Interviewer: How does a small protein cover exposed valines and isoleucines on β-strands while satisfying backbone hydrogen bonds and accommodating the charges around them? That is the problem this CheW-like domain-containing protein poses for a 63-residue minibinder.

Target: MDEADEAIRKQSDEAILVIFTLDSGLYGVDVSQVREITNMRDTTPIPNTSYYVDGVTNLRGQVTTVTDLRRKFGLPEKDKDDSSRMIVVEPDGVPVGMVVDSVSEVLRMPTKEIEAIPEILAESAAGTDIDSEYIKGVGKLNGGELLILLDLEKVVAAA

Starting binder: NNFTKEQLEKLLRIVRIYARAREDEDDDDRREIKEFHKSVQKALGIEIPLEEFEALLKYFAQQ

Folding the sequences together gives this model.
């Protein structure tokens, strides 16, 4: 066996994903990027913030920005309900809560089953108007449903 | 239960992440807990009794 050019950076990476919904789409984010998932919390509106920022909330002593992902992704508005959840991430040590329609199962997905899709096709394949810069890749679930993996650093960035 | 160290660490992280979202016990939450339990077992390749899984969720929800 001479894959002496080594090369095989085949580290058997499997992603363990938090799966959540927005509108009719399924999305995933690696559990290693998630600080916690909480129920909806009261938010305090803050003037002069982006249209997708609901405001801030206090999460155990930390001021946490609350971002409405439906608004950020240009999806139809929907009042929050008992299924709504906030997924908290902490890029660069600063907590941000992302509001989603529901959070469901954890899913293991081999990295080789996650496909990078050209920017044009990513928008079409997702079946949504989500900006492809937020999309890390697309996976296929049992039964053929598509799962959109998000690039959390791009999603939570201010611009 | 006979978990590898890696399986145990992943289990505890996942349960901690979800615990506060699963702390209610309404019928809808209980169905969700059962589905979550199945998904964790499948994702990690482990078996853990539902009652023990629920106890972990309750423990982490109260930290």

Designer: Every structure and binding change here is a computational prediction, not an observation. Each candidate carries substitutions in the template, the best binder so far.

Interviewer: How do you rate I14Y in helix 1 with S39R in helix 2?

Designer: They hurt predicted binding badly. I14 rests against target V106 and S39 against target E105, but the candidate has no reliable bound arrangement. Either larger side chain may crowd that strand.

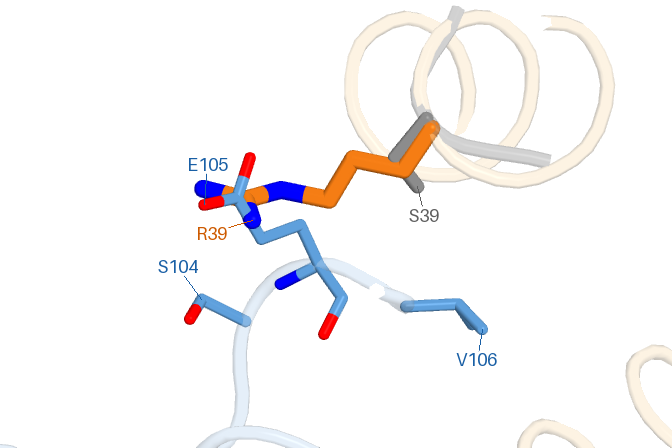
S39R is overlaid on the template's pose near target S104, E105 and V106, with the old side chain gray, the new orange and target residues blue. Only one of the repeated predictions is pictured each time, with dashes for its possible hydrogen bonds; the text goes by what most predictions agree on, which may be fewer bonds.

Interviewer: Which way does affinity move with R22F, in the loop?

Designer: Sharply upward, in the prediction, and this becomes the template. Arginine hydrogen-bonds to the backbone of target V103 but sits near target R85. Phenylalanine makes no steady contact, while the backbone of binder A21 gains a hydrogen bond to that R85. Relief of charge repulsion is the likely benefit.

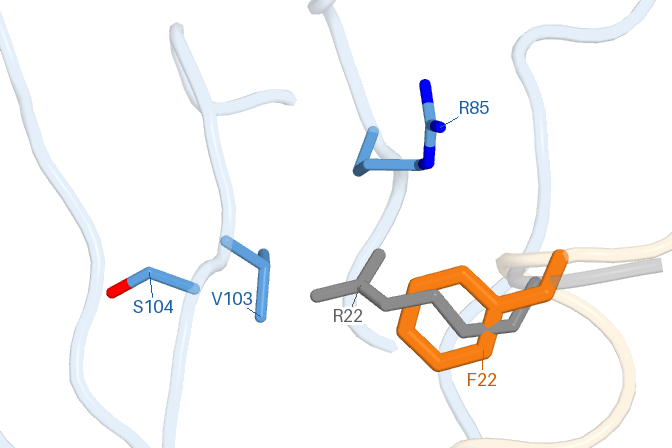
R22F is shown with target R85, V103 and S104.

Interviewer: Are Y18F and F36L, one in each helix, likely to make the binder stickier?

Designer: Yes, it is predicted to be stickier, and both are kept. F18 gives up tyrosine's hydrogen bond to the target backbone but stays among target V18, I37, V103 and V106, hydrophobic surroundings that suit a plain ring. L36 packs and forms a backbone hydrogen bond with target S104, where F36 only grazes the strand. Either could explain the gain.

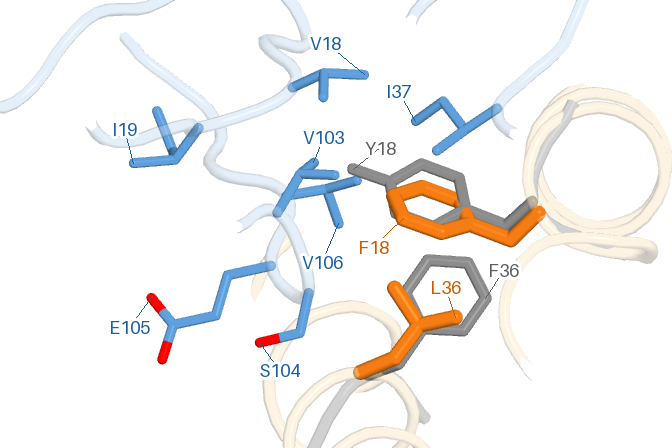
Y18F and F36L are shown with target V18, I37, V103, S104 and V106.

Interviewer: Does K10M in helix 1 with D28Q in helix 2 gain or lose affinity?

Designer: It gains predicted affinity and becomes the template. Lysine hardly reaches target E14, whereas methionine lies against target I16 and V31. Glutamine removes a negative charge beside target D82, packs there and hydrogen-bonds to target S83. Both plausibly contribute.

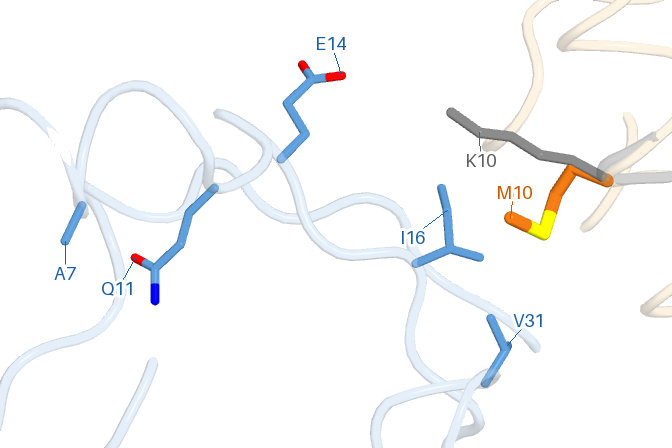
K10M is shown with target E14, I16 and V31.

Interviewer: Do I17P and F18I, in helix 1, help or hurt?

Designer: They hurt severely in the model, leaving no dependable pose. I17 contacts target V34, E36 and I37 and pairs with the I37 backbone, while F18 covers target I37 and V103. Proline lacks an amide hydrogen and may distort the helix, and isoleucine may not fill the ring's space.

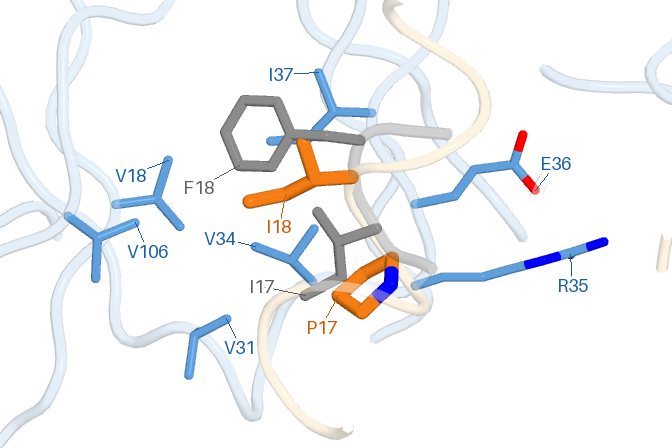
I17P and F18I are shown with target V18, V34, E36 and I37.

Interviewer: Does A21Q in the loop with S39M improve complementarity?

Designer: No, computed binding is much worse. Glutamine still touches target I37 and bonds to target R85, but loses alanine's backbone pairing with I37. Methionine loses serine's hydrogen bond to the backbone of target V106. Small residues may permit the close approach these bonds need.

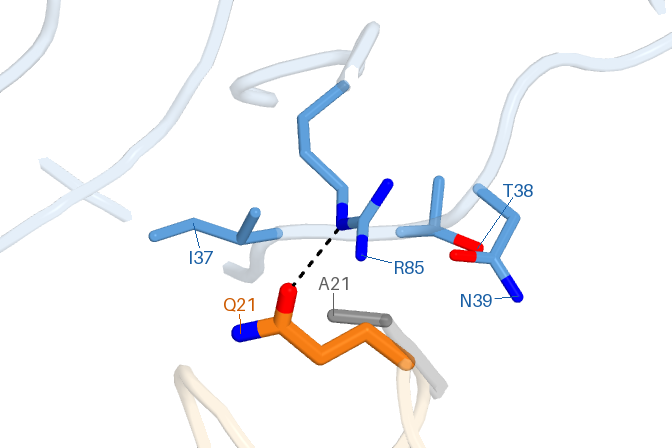
A21Q is shown with target I37, T38, N39 and R85.

Interviewer: What is your verdict on R20S in the loop with L36H?

Designer: They hurt predicted binding. Serine touches target T38 but gives up arginine's packing against target R60 and backbone bond with target N39. Histidine stays against target S104 without leucine's backbone bond. Either loss could matter.

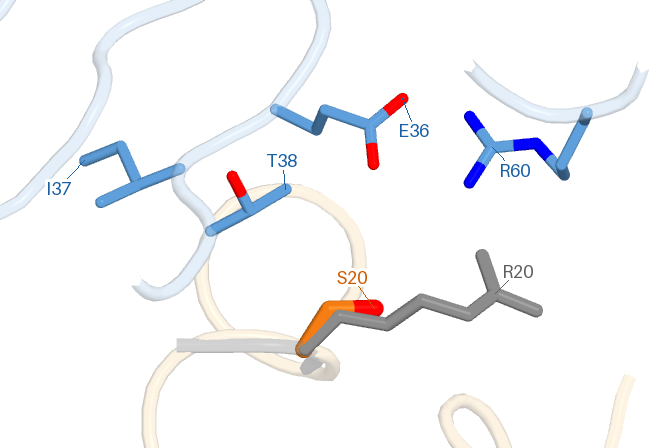
R20S is shown with target E36, T38 and R60.

Interviewer: Where does affinity go with F18I and R20V?

Designer: Steeply downward, the model says. I18 only skims target I37 and leaves target V103, while V20 loses the bond with target N39 and the packing against target R60. These β-branched side chains probably lack the reach.

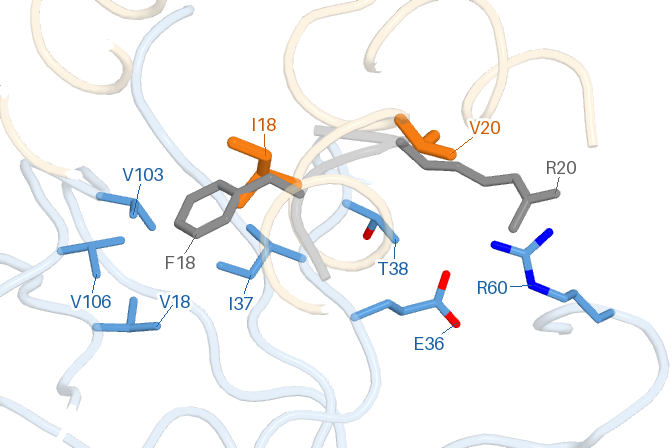
R20V and F18I are shown with target I37, R60 and V103.

Interviewer: Should D26E in the loop with A43R in helix 2 make it stickier?

Designer: No, it is expected to be far less sticky. E26 keeps a negative charge near target D82. R43 retains alanine's contacts with target L107 and R108 and adds target V106, but binder S39 loses its packing on that strand. Arginine's bulk may shift the helix.

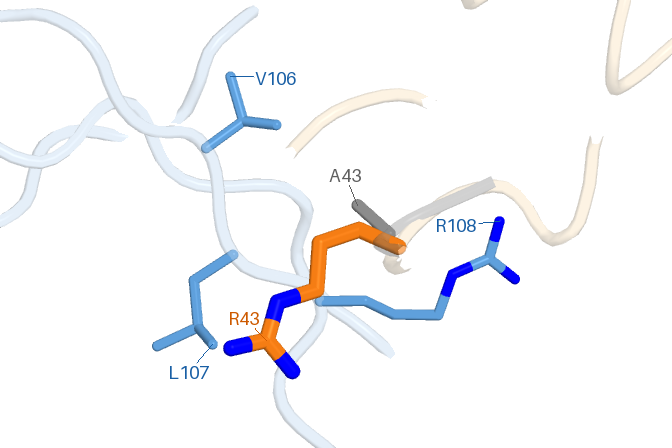
A43R is shown with target V106, L107 and R108.

Interviewer: Is affinity gained or lost with F18L and Q28F?

Designer: Predicted affinity is lost. Leucine only brushes target I37, losing the ring's fit there and against target V103. F28 finds no lasting partner to replace glutamine's contacts with target D82 and S83.

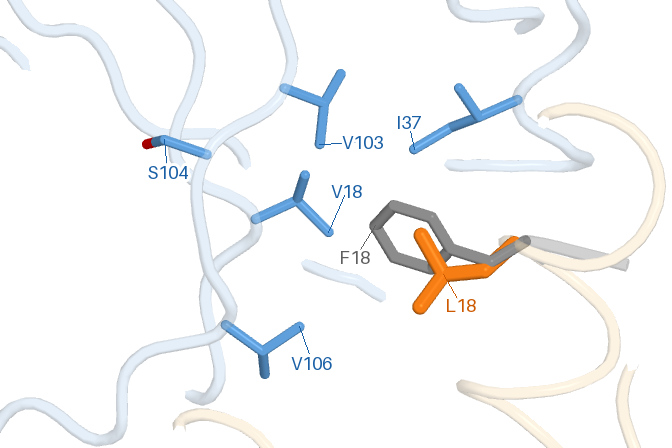
F18L is shown with target V18, I37 and V103.

Interviewer: Help or harm from E23A in the loop and D29T in helix 2?

Designer: Neither, by the prediction, so the template stays. E23 scarcely meets target N39, leaving little to lose. Threonine drops the salt bridge to target R85, which suggests that bridge is dispensable or offset by new packing nearby.

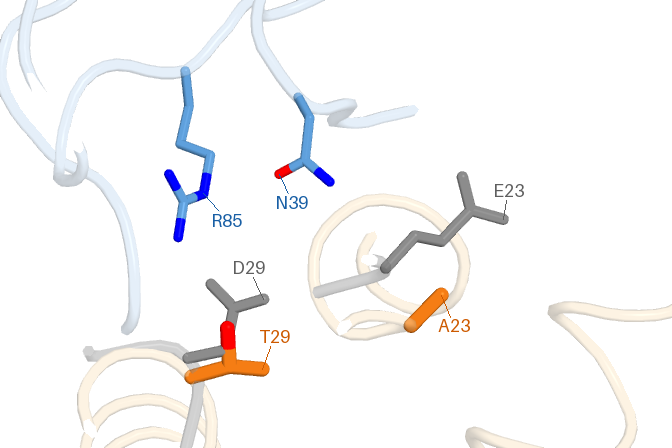
D29T and E23A are shown with target N39 and R85.

Interviewer: Do R20N and L36R improve the fit?

Designer: No, modelled binding worsens greatly. Asparagine makes only glancing contacts and loses the backbone bond with target N39. R36 hydrogen-bonds to the backbone of target V103 and S104, but binder E32 and E35 lose hold of that serine, perhaps displaced by the long side chain.

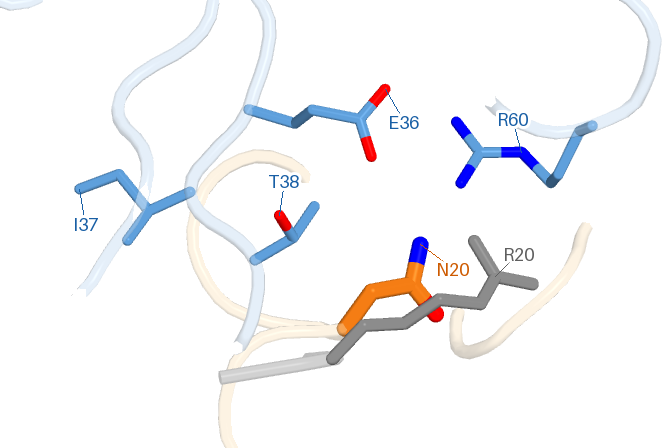
R20N is shown with target E36, I37, T38 and R60.

Interviewer: How would you rate F22Y with V40T in helix 2?

Designer: Neutral, as computed. Tyrosine, like phenylalanine, only brushes the surface near target R85. Threonine loosens valine's contact with target V106 at no evident cost.

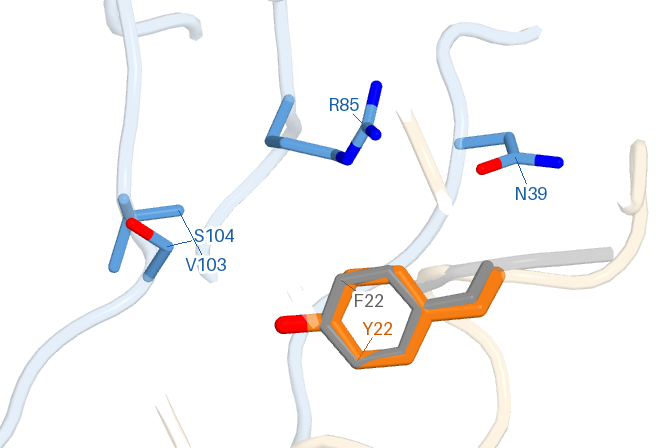
F22Y is shown with target N39, R85, V103 and S104.

Interviewer: Which direction does affinity take with D26G and D29S?

Designer: Predicted affinity stays put. Glycine removes a like charge near target D82, while serine trades the salt bridge with target R85 for a hydrogen bond. The effects may be small or may cancel.

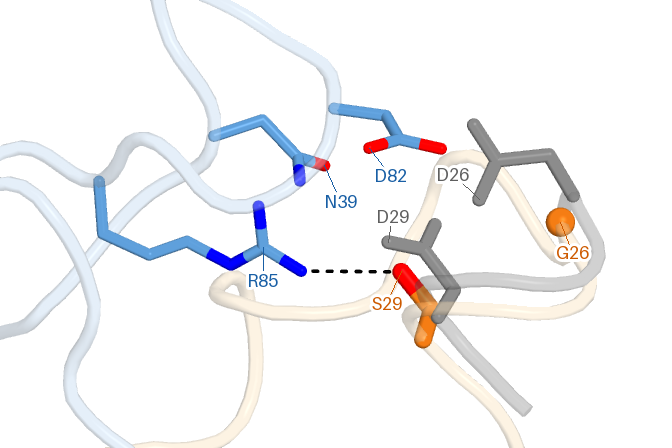
D29S and D26G are shown with target N39, D82 and R85.

Interviewer: Is the binder any stickier with D24L in the loop and V40M?

Designer: No, it is expected to be unchanged. D24 hardly touches target N39, and leucine finds no stable contact. Methionine only grazes target V106, so the added hydrophobic surface apparently goes unused.

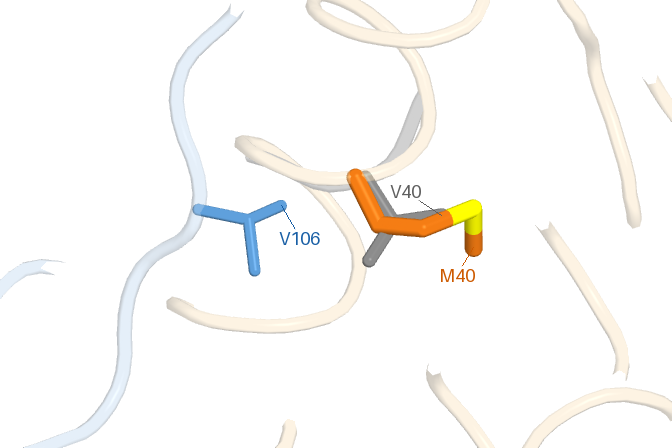
V40M is shown with target V106.

Interviewer: Does F18I with L44Q in helix 2 gain or lose against the template?

Designer: It loses a great deal of predicted affinity. Both leucine and glutamine at 44 are marginal against target I16, while I18 again fails to cover target I37 and V103. That points toward the missing ring, although F18I never appears alone.

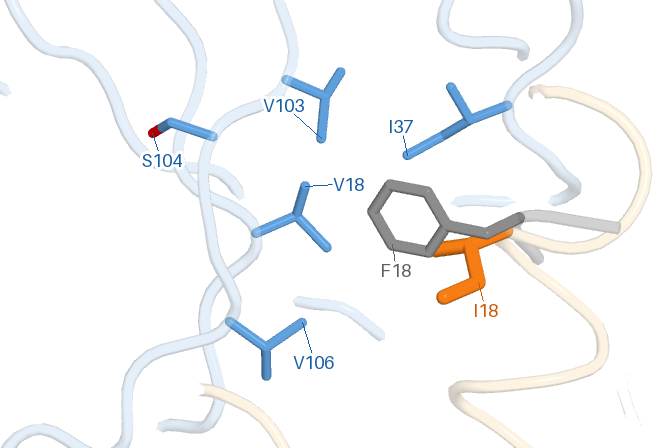
F18I is shown with target V18, I37 and V103.

Interviewer: Do F22Y and V40L help or hurt?

Designer: Neither, in the model. Y22 stays peripheral, and leucine meets target V106 more lightly than valine does. Position 40 seems tolerant.

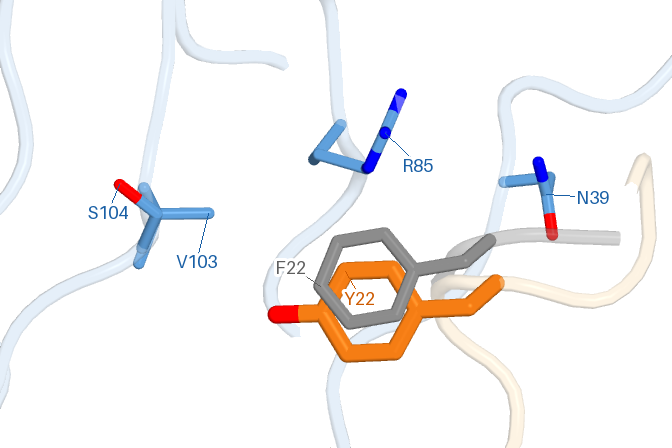
F22Y is shown beside target N39, R85, V103 and S104.

Interviewer: Does F22Y alone improve complementarity?

Designer: No, predicted binding is essentially unchanged. Tyrosine keeps the faint contact with target R85 and adds equally faint ones with target V103 and S104. Its hydroxyl appears to offer little.

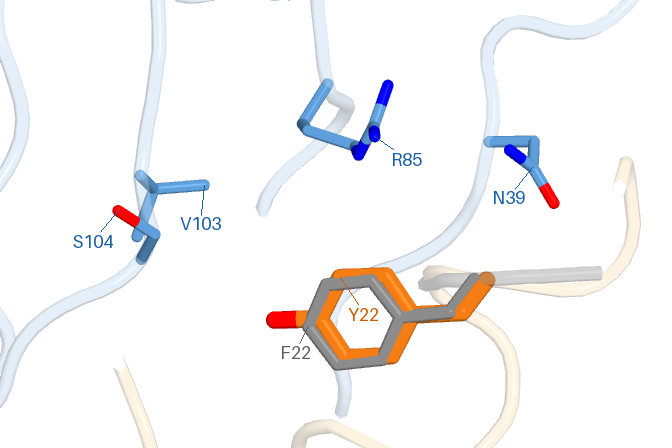
F22Y is shown with target R85, V103 and S104.

Interviewer: How do R13L in helix 1 and E32D in helix 2 rate?

Designer: Neutral, by the prediction. Leucine lies against target V31 as arginine does, and aspartate preserves both the salt bridge with target R85 and the packing against target S104.

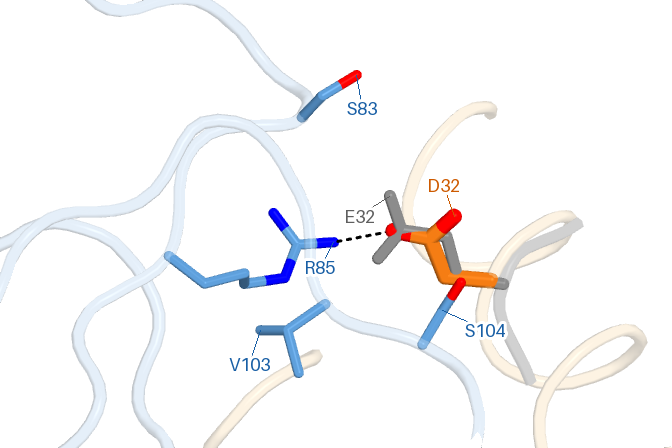
E32D is shown with target S83, R85 and S104.

Interviewer: Which candidate comes out best overall?

Designer: The template carrying K10M, Y18F, R22F, D28Q and F36L, which is predicted to bind far better than the starting binder.

Its sequence: NNFTKEQLEMLLRIVRIFARAFEDEDDQDRREIKELHKSVQKALGIEIPLEEFEALLKYFAQQ

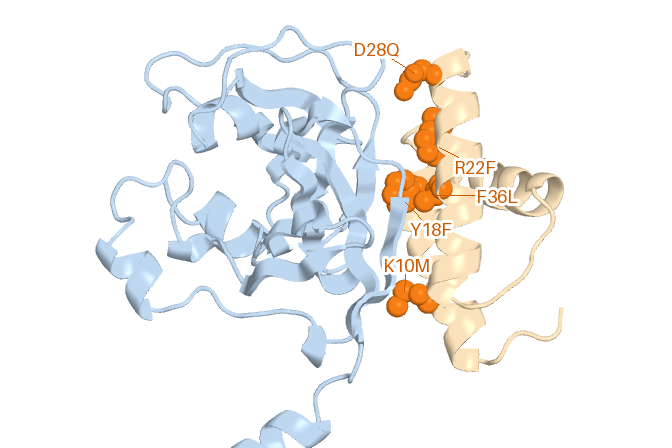
The whole complex shows the target in pale blue and the binder in pale orange, with side chains that differ from the start as orange spheres.

Interviewer: So what does this target want from a binder?

Designer: The predictions favor a hydrophobic face on helix 1: M10 against target I16 and V31, I14 against target V106, I17 against target V34 and I37, and a phenyl ring at 18 over target I37 and V103. They also favor backbone hydrogen bonds, from I17 and A21 to target I37, R20 to target N39, and L36 to target S104. The preferred design keeps a long arginine at 20, leucine at 36, and small side chains at 21, 39 and 43. It has uncharged residues at 22 and 28, near target R85 and D82 respectively: either phenylalanine or tyrosine at 22, and polar glutamine at 28.

They argue against like charges at those two positions, proline at 17, aliphatic replacements at 18, shorter residues at 20, and bulk where the binder lies close to the strands. Most of these lessons come from paired substitutions, so individual blame is an inference. Binder positions 13, 23, 24, 26, 29, 32 and 40 appear more forgiving.